Q: The target is a RelE/StbE family addiction module toxin from Bifidobacteriaceae: MYEIDSHSREFDKDFKRLARYDRALARELVELIADELMPNGRVPDSYRPHVLDNPGGLYNGCMEFHLADDVLVLYYPPTPRDVIHLRVIRTHEELSTGRYSREWPTSQSE

The starting minibinder is: MKREKVDRFRRRLAELSEEDRDLLEDVAADYGGNAGFQFRALMREAEKMGFEEFLKDEDMREKFERLFDEKLPIDVEEFMRRFERARERRRRRQ

A model of the two together, with the target as the first chain:
């Protein structure tokens, strides 16, 4: 069982933003973290997990997976201490530009 | 005493249906992602262990105490009141 470091205020804000936009998707994320990430340290391949390789970038070395087509979840994979650090939940555009909206960007259907 | 309140909660939890436990998990998630998945993870451990053994397990007691101390912004009794209200709303819609 991996421990989740829950001190990320950014992740908490991102999660609440997502839940306001799409409660079912937020529920899916809760289930995925509890059922797969915490016990196994990884998510199923269907979520297309991969490590970001962008030297010098803010999220270099994070694991990124797709909760939905344009809902990207980033975490640092466990270090030797079996602690996972949840980082952000963003769209592709938000990650590429560094911009952040207080409400979830509505480019997808509500 | 907080330990005694958490023990009452744990006994109540063992009596709930799967549907009611799912609703309780939804209520936990209303307080944030961390609250949601931490609560669900403990629920999965309790289910694997079996609720009879769960109620005897000191590690699980401590984990639920920590849950309410560190992961939920409200105490266990308020959490249960929120759950009961949500359960009543579901019943009225049926």
């Amino acid at each position: 069982m991996y421990e989740i470091d829950s001190h990320s205020r950014e992740f908490d804000k991102d999660f609440k933003r997502l839940a306001r936009y799409d409660r079912a998707l937020a529920r899916e994320l809760v289930e995925l973290i509890a059922d797969e990430l915490m016990p196994n340290g990884r998510v199923p391949d269907s979520y297309r997990p991969h490590v970001l390789d962008n030297p010098g970038g803010l999220y270099n070395g994070c694991m990124e997976f797709h909760l939905a087509d344009d809902v990207l979840v980033l975490y640092y994979p466990p270090t030797p201490r079996d602690v996972i650090h949840l980082r952000v939940i963003r769209t592709h555009e938000e990650l590429s530009t560094g911009r952040y909206s207080r409400e979830w960007p509505t480019s997808q259907s509500e | 005493m907080k330990r005694e309140k958490v023990d009452r909660f744990r006994r109540r939890l063992a009596e709930l249906s799967e549907e009611d436990r799912d609703l309780l998990e939804d209520v936990a998630a209303d307080y944030g992602g961390n609250a949601g998945f931490q609560f669900r993870a403990l629920m999965r451990e309790a289910e694997k262990m079996g609720f009879e053994e769960f109620l005897k397990d000191e590690d699980m007691r401590e984990k639920f105490e920590r849950l309410f101390d560190e992961k939920l912004p409200i105490d266990v009794e308020e959490f249960m009141r929120r759950f009961e209200r949500a359960r009543e709303r579901r019943r009225r819609r049926q």

Where do they meet?

A: The target offers a helical face, with nonpolar F11, F15, V30, I33 and A34 among basic R23 and R27 and acidic D12, E31 and D35. A loop adds I4 and S6. All structures and binding outcomes here are computer predictions, not measurements. Each trial mutates the template, meaning the best binder so far, and is compared with it.

Q: What does D26E+A29M+F37I do?

A: Binder D26 pairs with target R27, A29 grazes target F15 and V30, and F37 rests against target I4, V30, I33, A34 and L86. The trial brings a large predicted gain and becomes the template. E26 reaches both target R23 and R27, M29 spreads across target F15, R23, A26, R27 and V30, and I37 keeps target V30 and I33. Longer reach and fuller packing may help, but no mutation can be credited alone.

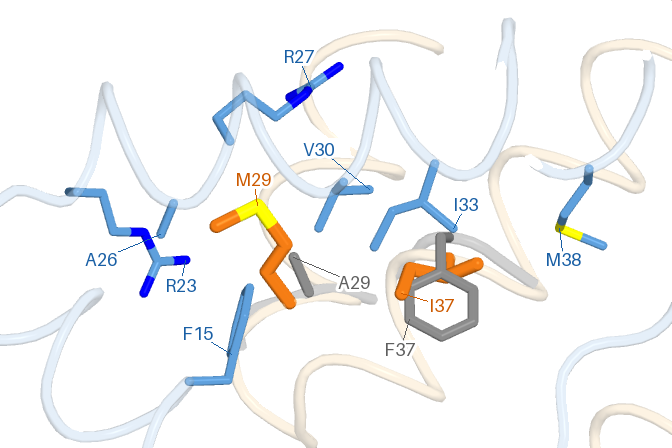
F37I and A29M near target F15, V30 and I33, with old side chains gray, new ones orange and target residues blue. These views use one predicted model apiece and draw its polar contacts as dashes; the text counts only contacts that most of the models share.

Q: And E25V+R40L+R82E?

A: Binder E25 pairs with target R27, while R40 lies along target V30, E31 and A34 and forms salt bridges to E31 and D35. Binder R82 has no lasting contact. Predicted binding is about unchanged, so the template stays. V25 and L40 lose the salt bridges but pack against the same helix, which may compensate.

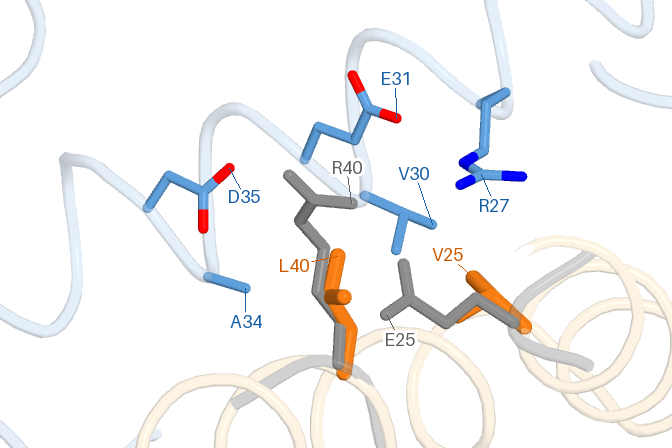
R40L and E25V beside target R27, E31 and D35.

Q: What about D30E+G33P+R40S?

A: Binder D30 pairs with target R23, G33 brushes target F15 and V30, and R40 bridges to the target's acids. The predicted effect is strongly negative, and no reliable bound arrangement emerges. Proline may distort the binder's third helix, and serine lacks arginine's reach, but their effects cannot be separated.

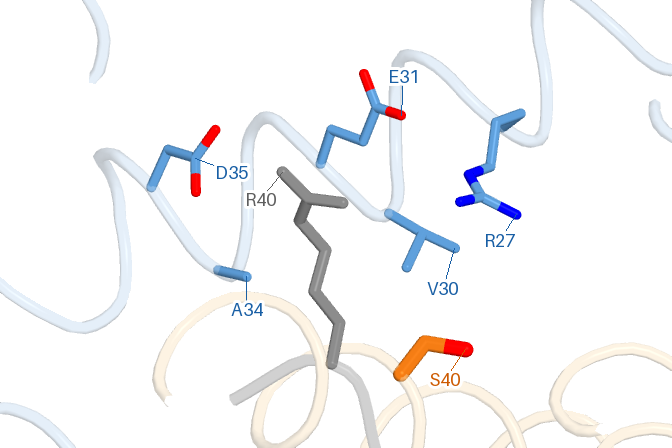
R40S facing target E31, A34 and D35.

Q: How does M29A+D30K+R90F fare?

A: Binder M29 spans the target from F15 to V30, D30 pairs with target R23, and R90 has no steady partner. This is expected to be a much weaker binder. A29 retains only target F15, and K30 just grazes target K16. Lost packing and a positive charge replacing R23's partner are both plausible causes.

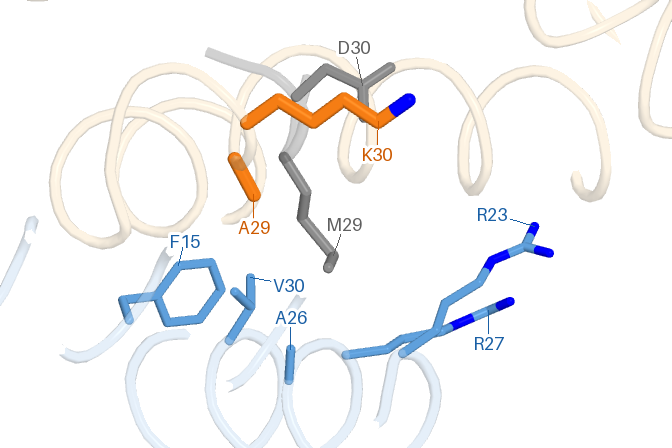
M29A and D30K near target F15, R23 and R27.

Q: What about R40L alone?

A: It replaces the arginine paired with target E31 and D35. The predicted loss is large. The binder shifts, L40 touches only target V30, and binder M29 and I37 slip off that valine. The salt bridges may help position the binder, though this leucine is tolerated alongside E25V+R82E.

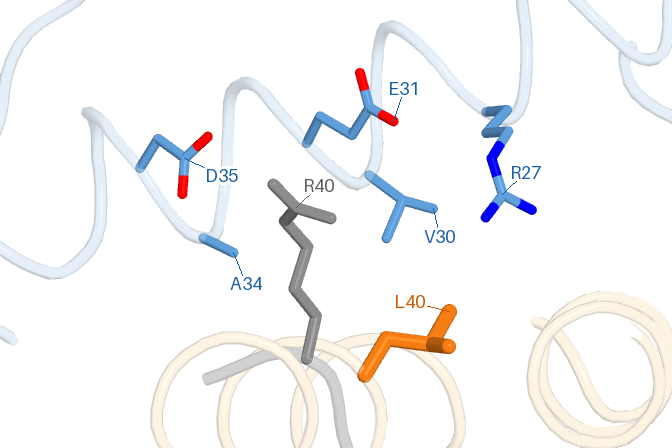
R40L opposite target V30, E31 and D35.

Q: And R40K?

A: The same arginine contacts are at stake. The design is predicted to bind more weakly. K40 still lies against target V30, E31 and A34 but forms no salt bridge, suggesting that positive charge alone cannot replace arginine's longer, forked side chain.

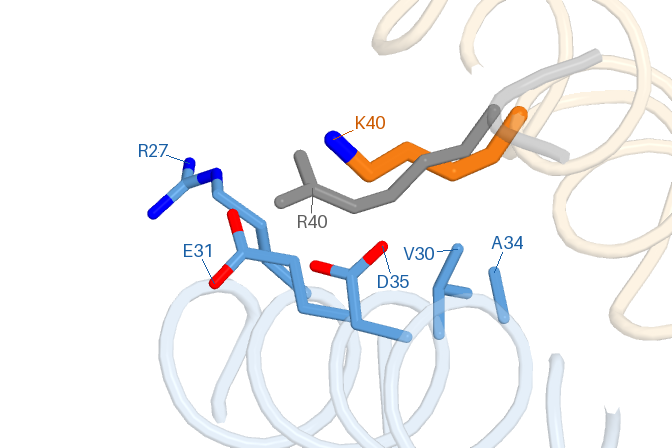
R40K beside target E31, A34 and D35.

Q: What does G36A do?

A: Binder G36, in the third helix, hardly reaches target V30. The predicted effect is positive, and G36A joins the template. A36 now sits against that valine, although binder M29 loses touch with it. The added methyl probably fills a small gap and may steady the helix.

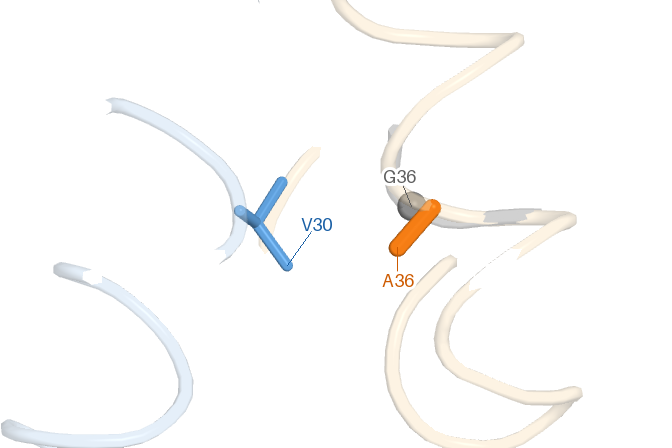
G36A next to target V30.

Q: And E65L?

A: Binder E65, in the fifth helix, makes no lasting target contact. The prediction is essentially level. Leucine finds no partner either, which probably explains why.

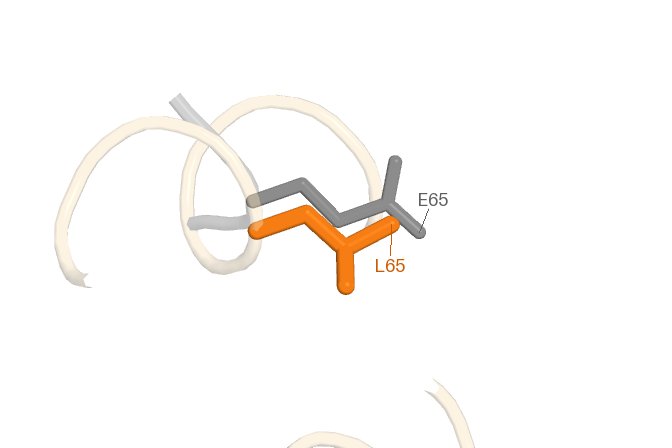
E65L, with no target residue close enough to draw.

Q: What about E25V+R40L+M80L?

A: Binder E25 pairs with target R27, and R40 with target E31 and D35, while M80 has no steady contact. There is no clear predicted gain or loss. V25 and L40 again pack against the target helix, and binder R44 picks up target D35, possibly offsetting the lost bridges.

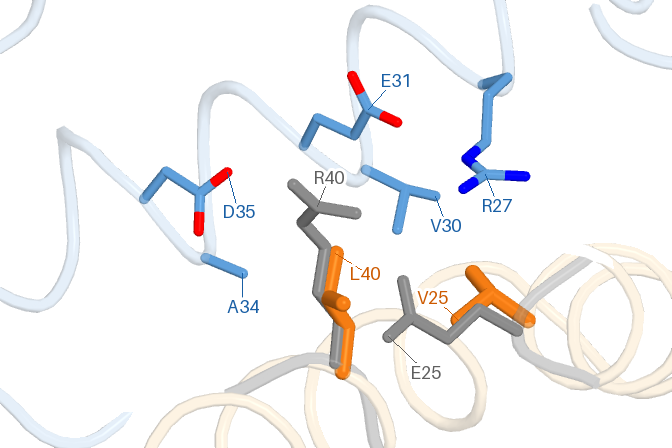
R40L and E25V near target R27, V30 and D35.

Q: How does M29A+I37L+A41R fare?

A: Binder M29 covers target F15, R23, A26 and R27, I37 meets target F11, V30 and I33, and A41 touches target M38. A large predicted loss follows, with no dependable placement of the binder. Shrinking M29 may remove packing while arginine crowds target M38, but there are no reliable contacts to confirm this.

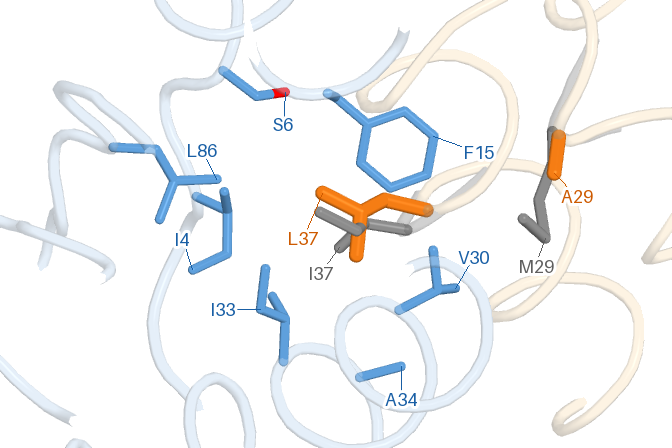
I37L and M29A near target F15, V30 and I33.

Q: And N34L?

A: Binder N34 touches target S6 and hydrogen-bonds to target D12. Predicted binding holds about steady. L34 keeps the backbone hydrogen bond and gains contact with target I4, perhaps an even trade for the side-chain bond.

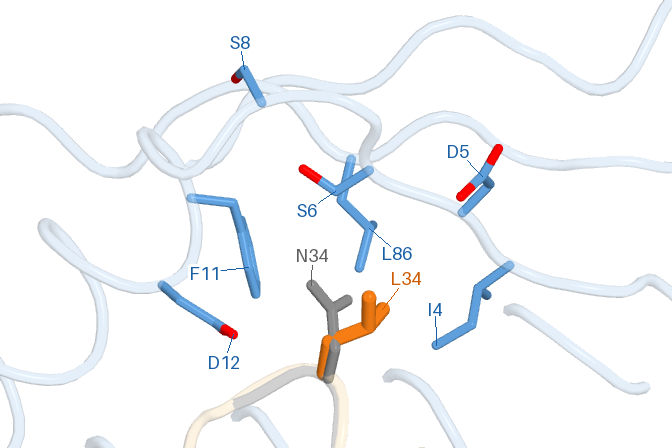
N34L among target I4, S6 and D12.

Q: What does N34D+A36E+I37L do?

A: Binder N34 bonds to target D12, while A36 and I37 cover the patch around target V30. The design is predicted to bind far more weakly. D34 leaves target D12 for S6 and H7, E36 lies against target V30, and L37 adds target S6 and M38. Repulsion between aspartates and a charge on nonpolar surface may outweigh the extra packing.

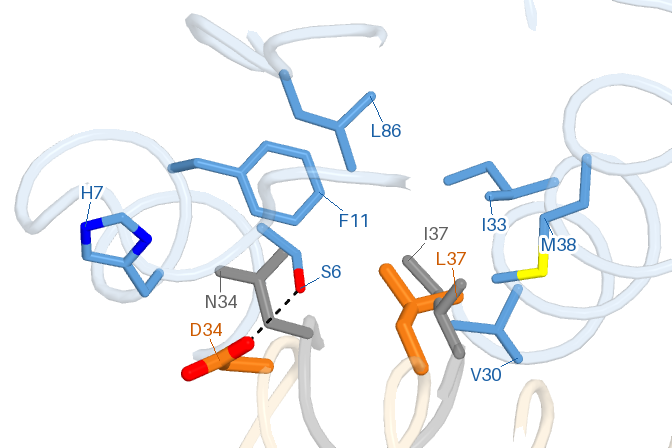
I37L and N34D near target S6, H7, F11 and V30.

Q: What about E26D+G32S+R44K?

A: Binder E26 pairs with target R23 and R27, G32 skims target D12, F15 and K16, and R44 grazes target D35. The predicted effect is negative. D26 keeps its partners and K44 bridges to target D35, but binder D22 and R40 lose bridges to target R27 and E31, respectively. The contacts single out no cause.

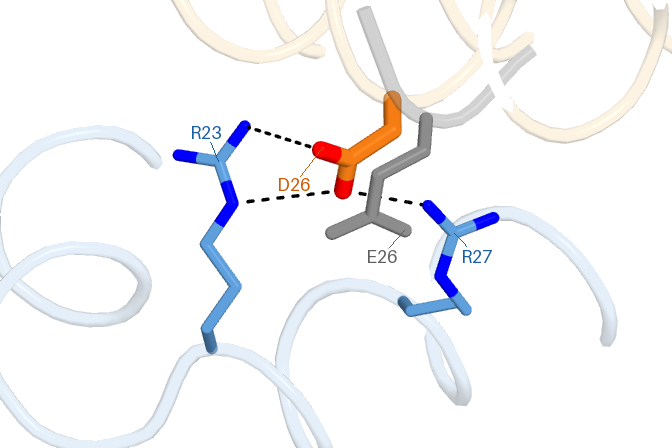
E26D facing target R23 and R27.

Q: And N34L+R40L+V76P?

A: Binder N34 bonds to target D12, R40 pairs with target E31 and D35, and V76 has no steady partner. The prediction hardly moves. L34 meets target I4 and D5, L40 keeps the arginine's packing, and binder R44 bridges to target D35, again a possible compensation.

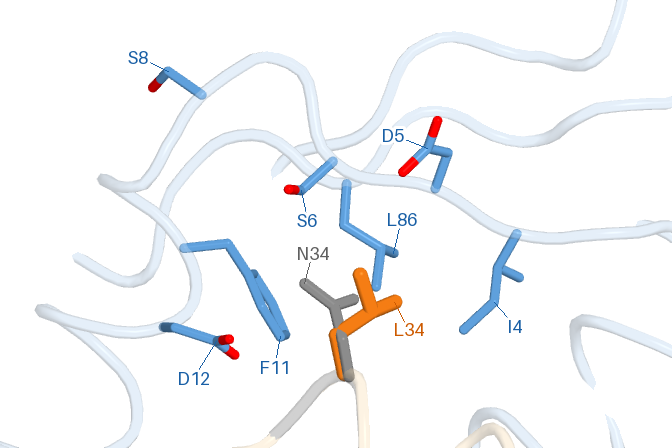
N34L beside target I4, D5 and D12.

Q: What does M80L do alone?

A: Binder M80, in the sixth helix, has no lasting target contact. Binding is expected to stay much the same, probably because leucine also stays clear of the interface.

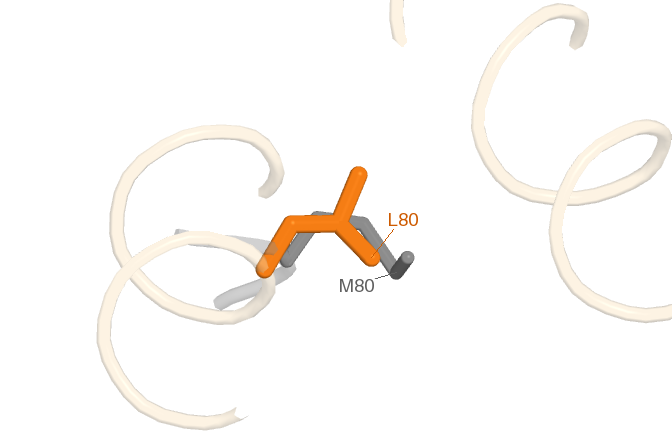
M80L, with no target residue within drawing range.

Q: And R40K on the template containing A36?

A: Binder R40 still pairs with target E31 and D35. The result is again a predicted loss. K40 packs without those bridges, and binder D22 lets go of target R27. Binder R44 picks up target D35, so that bridge alone seems insufficient compensation.

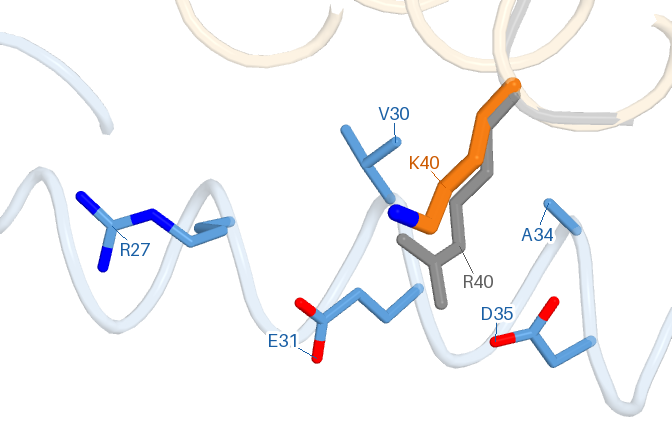
R40K near target R27, E31 and D35.

Q: Which design comes out best?

A: D26E+A29M+G36A+F37I has a confidently modelled interface and is predicted to bind far more tightly than the start: MKREKVDRFRRRLAELSEEDRDLLEEVAMDYGGNAAIQFRALMREAEKMGFEEFLKDEDMREKFERLFDEKLPIDVEEFMRRFERARERRRRRQ

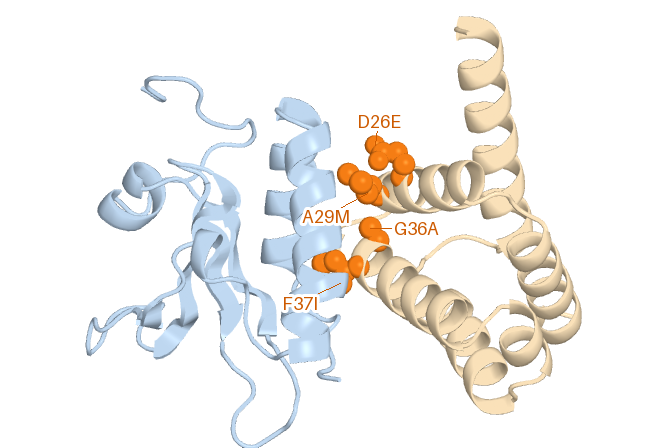
The final complex, with the target pale blue, the binder pale orange and the mutated side chains as orange spheres.

Q: What does this target want from a binder?

A: The predictions favor a nonpolar center on the binder's second and third helices: a long methionine at 29 against target F15 and A26, a small alanine at 36 against target V30, and isoleucine at 37 against target F11, V30 and I33. Only the alanine's benefit is shown in isolation.

Around that center, they favor acids at binder 22, 26 and 30 facing target R23 and R27, and arginine at 40 facing target E31 and D35. Binder 34 accepts asparagine or leucine.

They disfavor lysine at binder 40, and leucine there on its own. Alanine at 29, lysine at 30, proline at 33, acids at 34 and 36, and leucine at 37 also look risky, though only combined mutations support that. Single mutations away from the interface bring no predicted gain.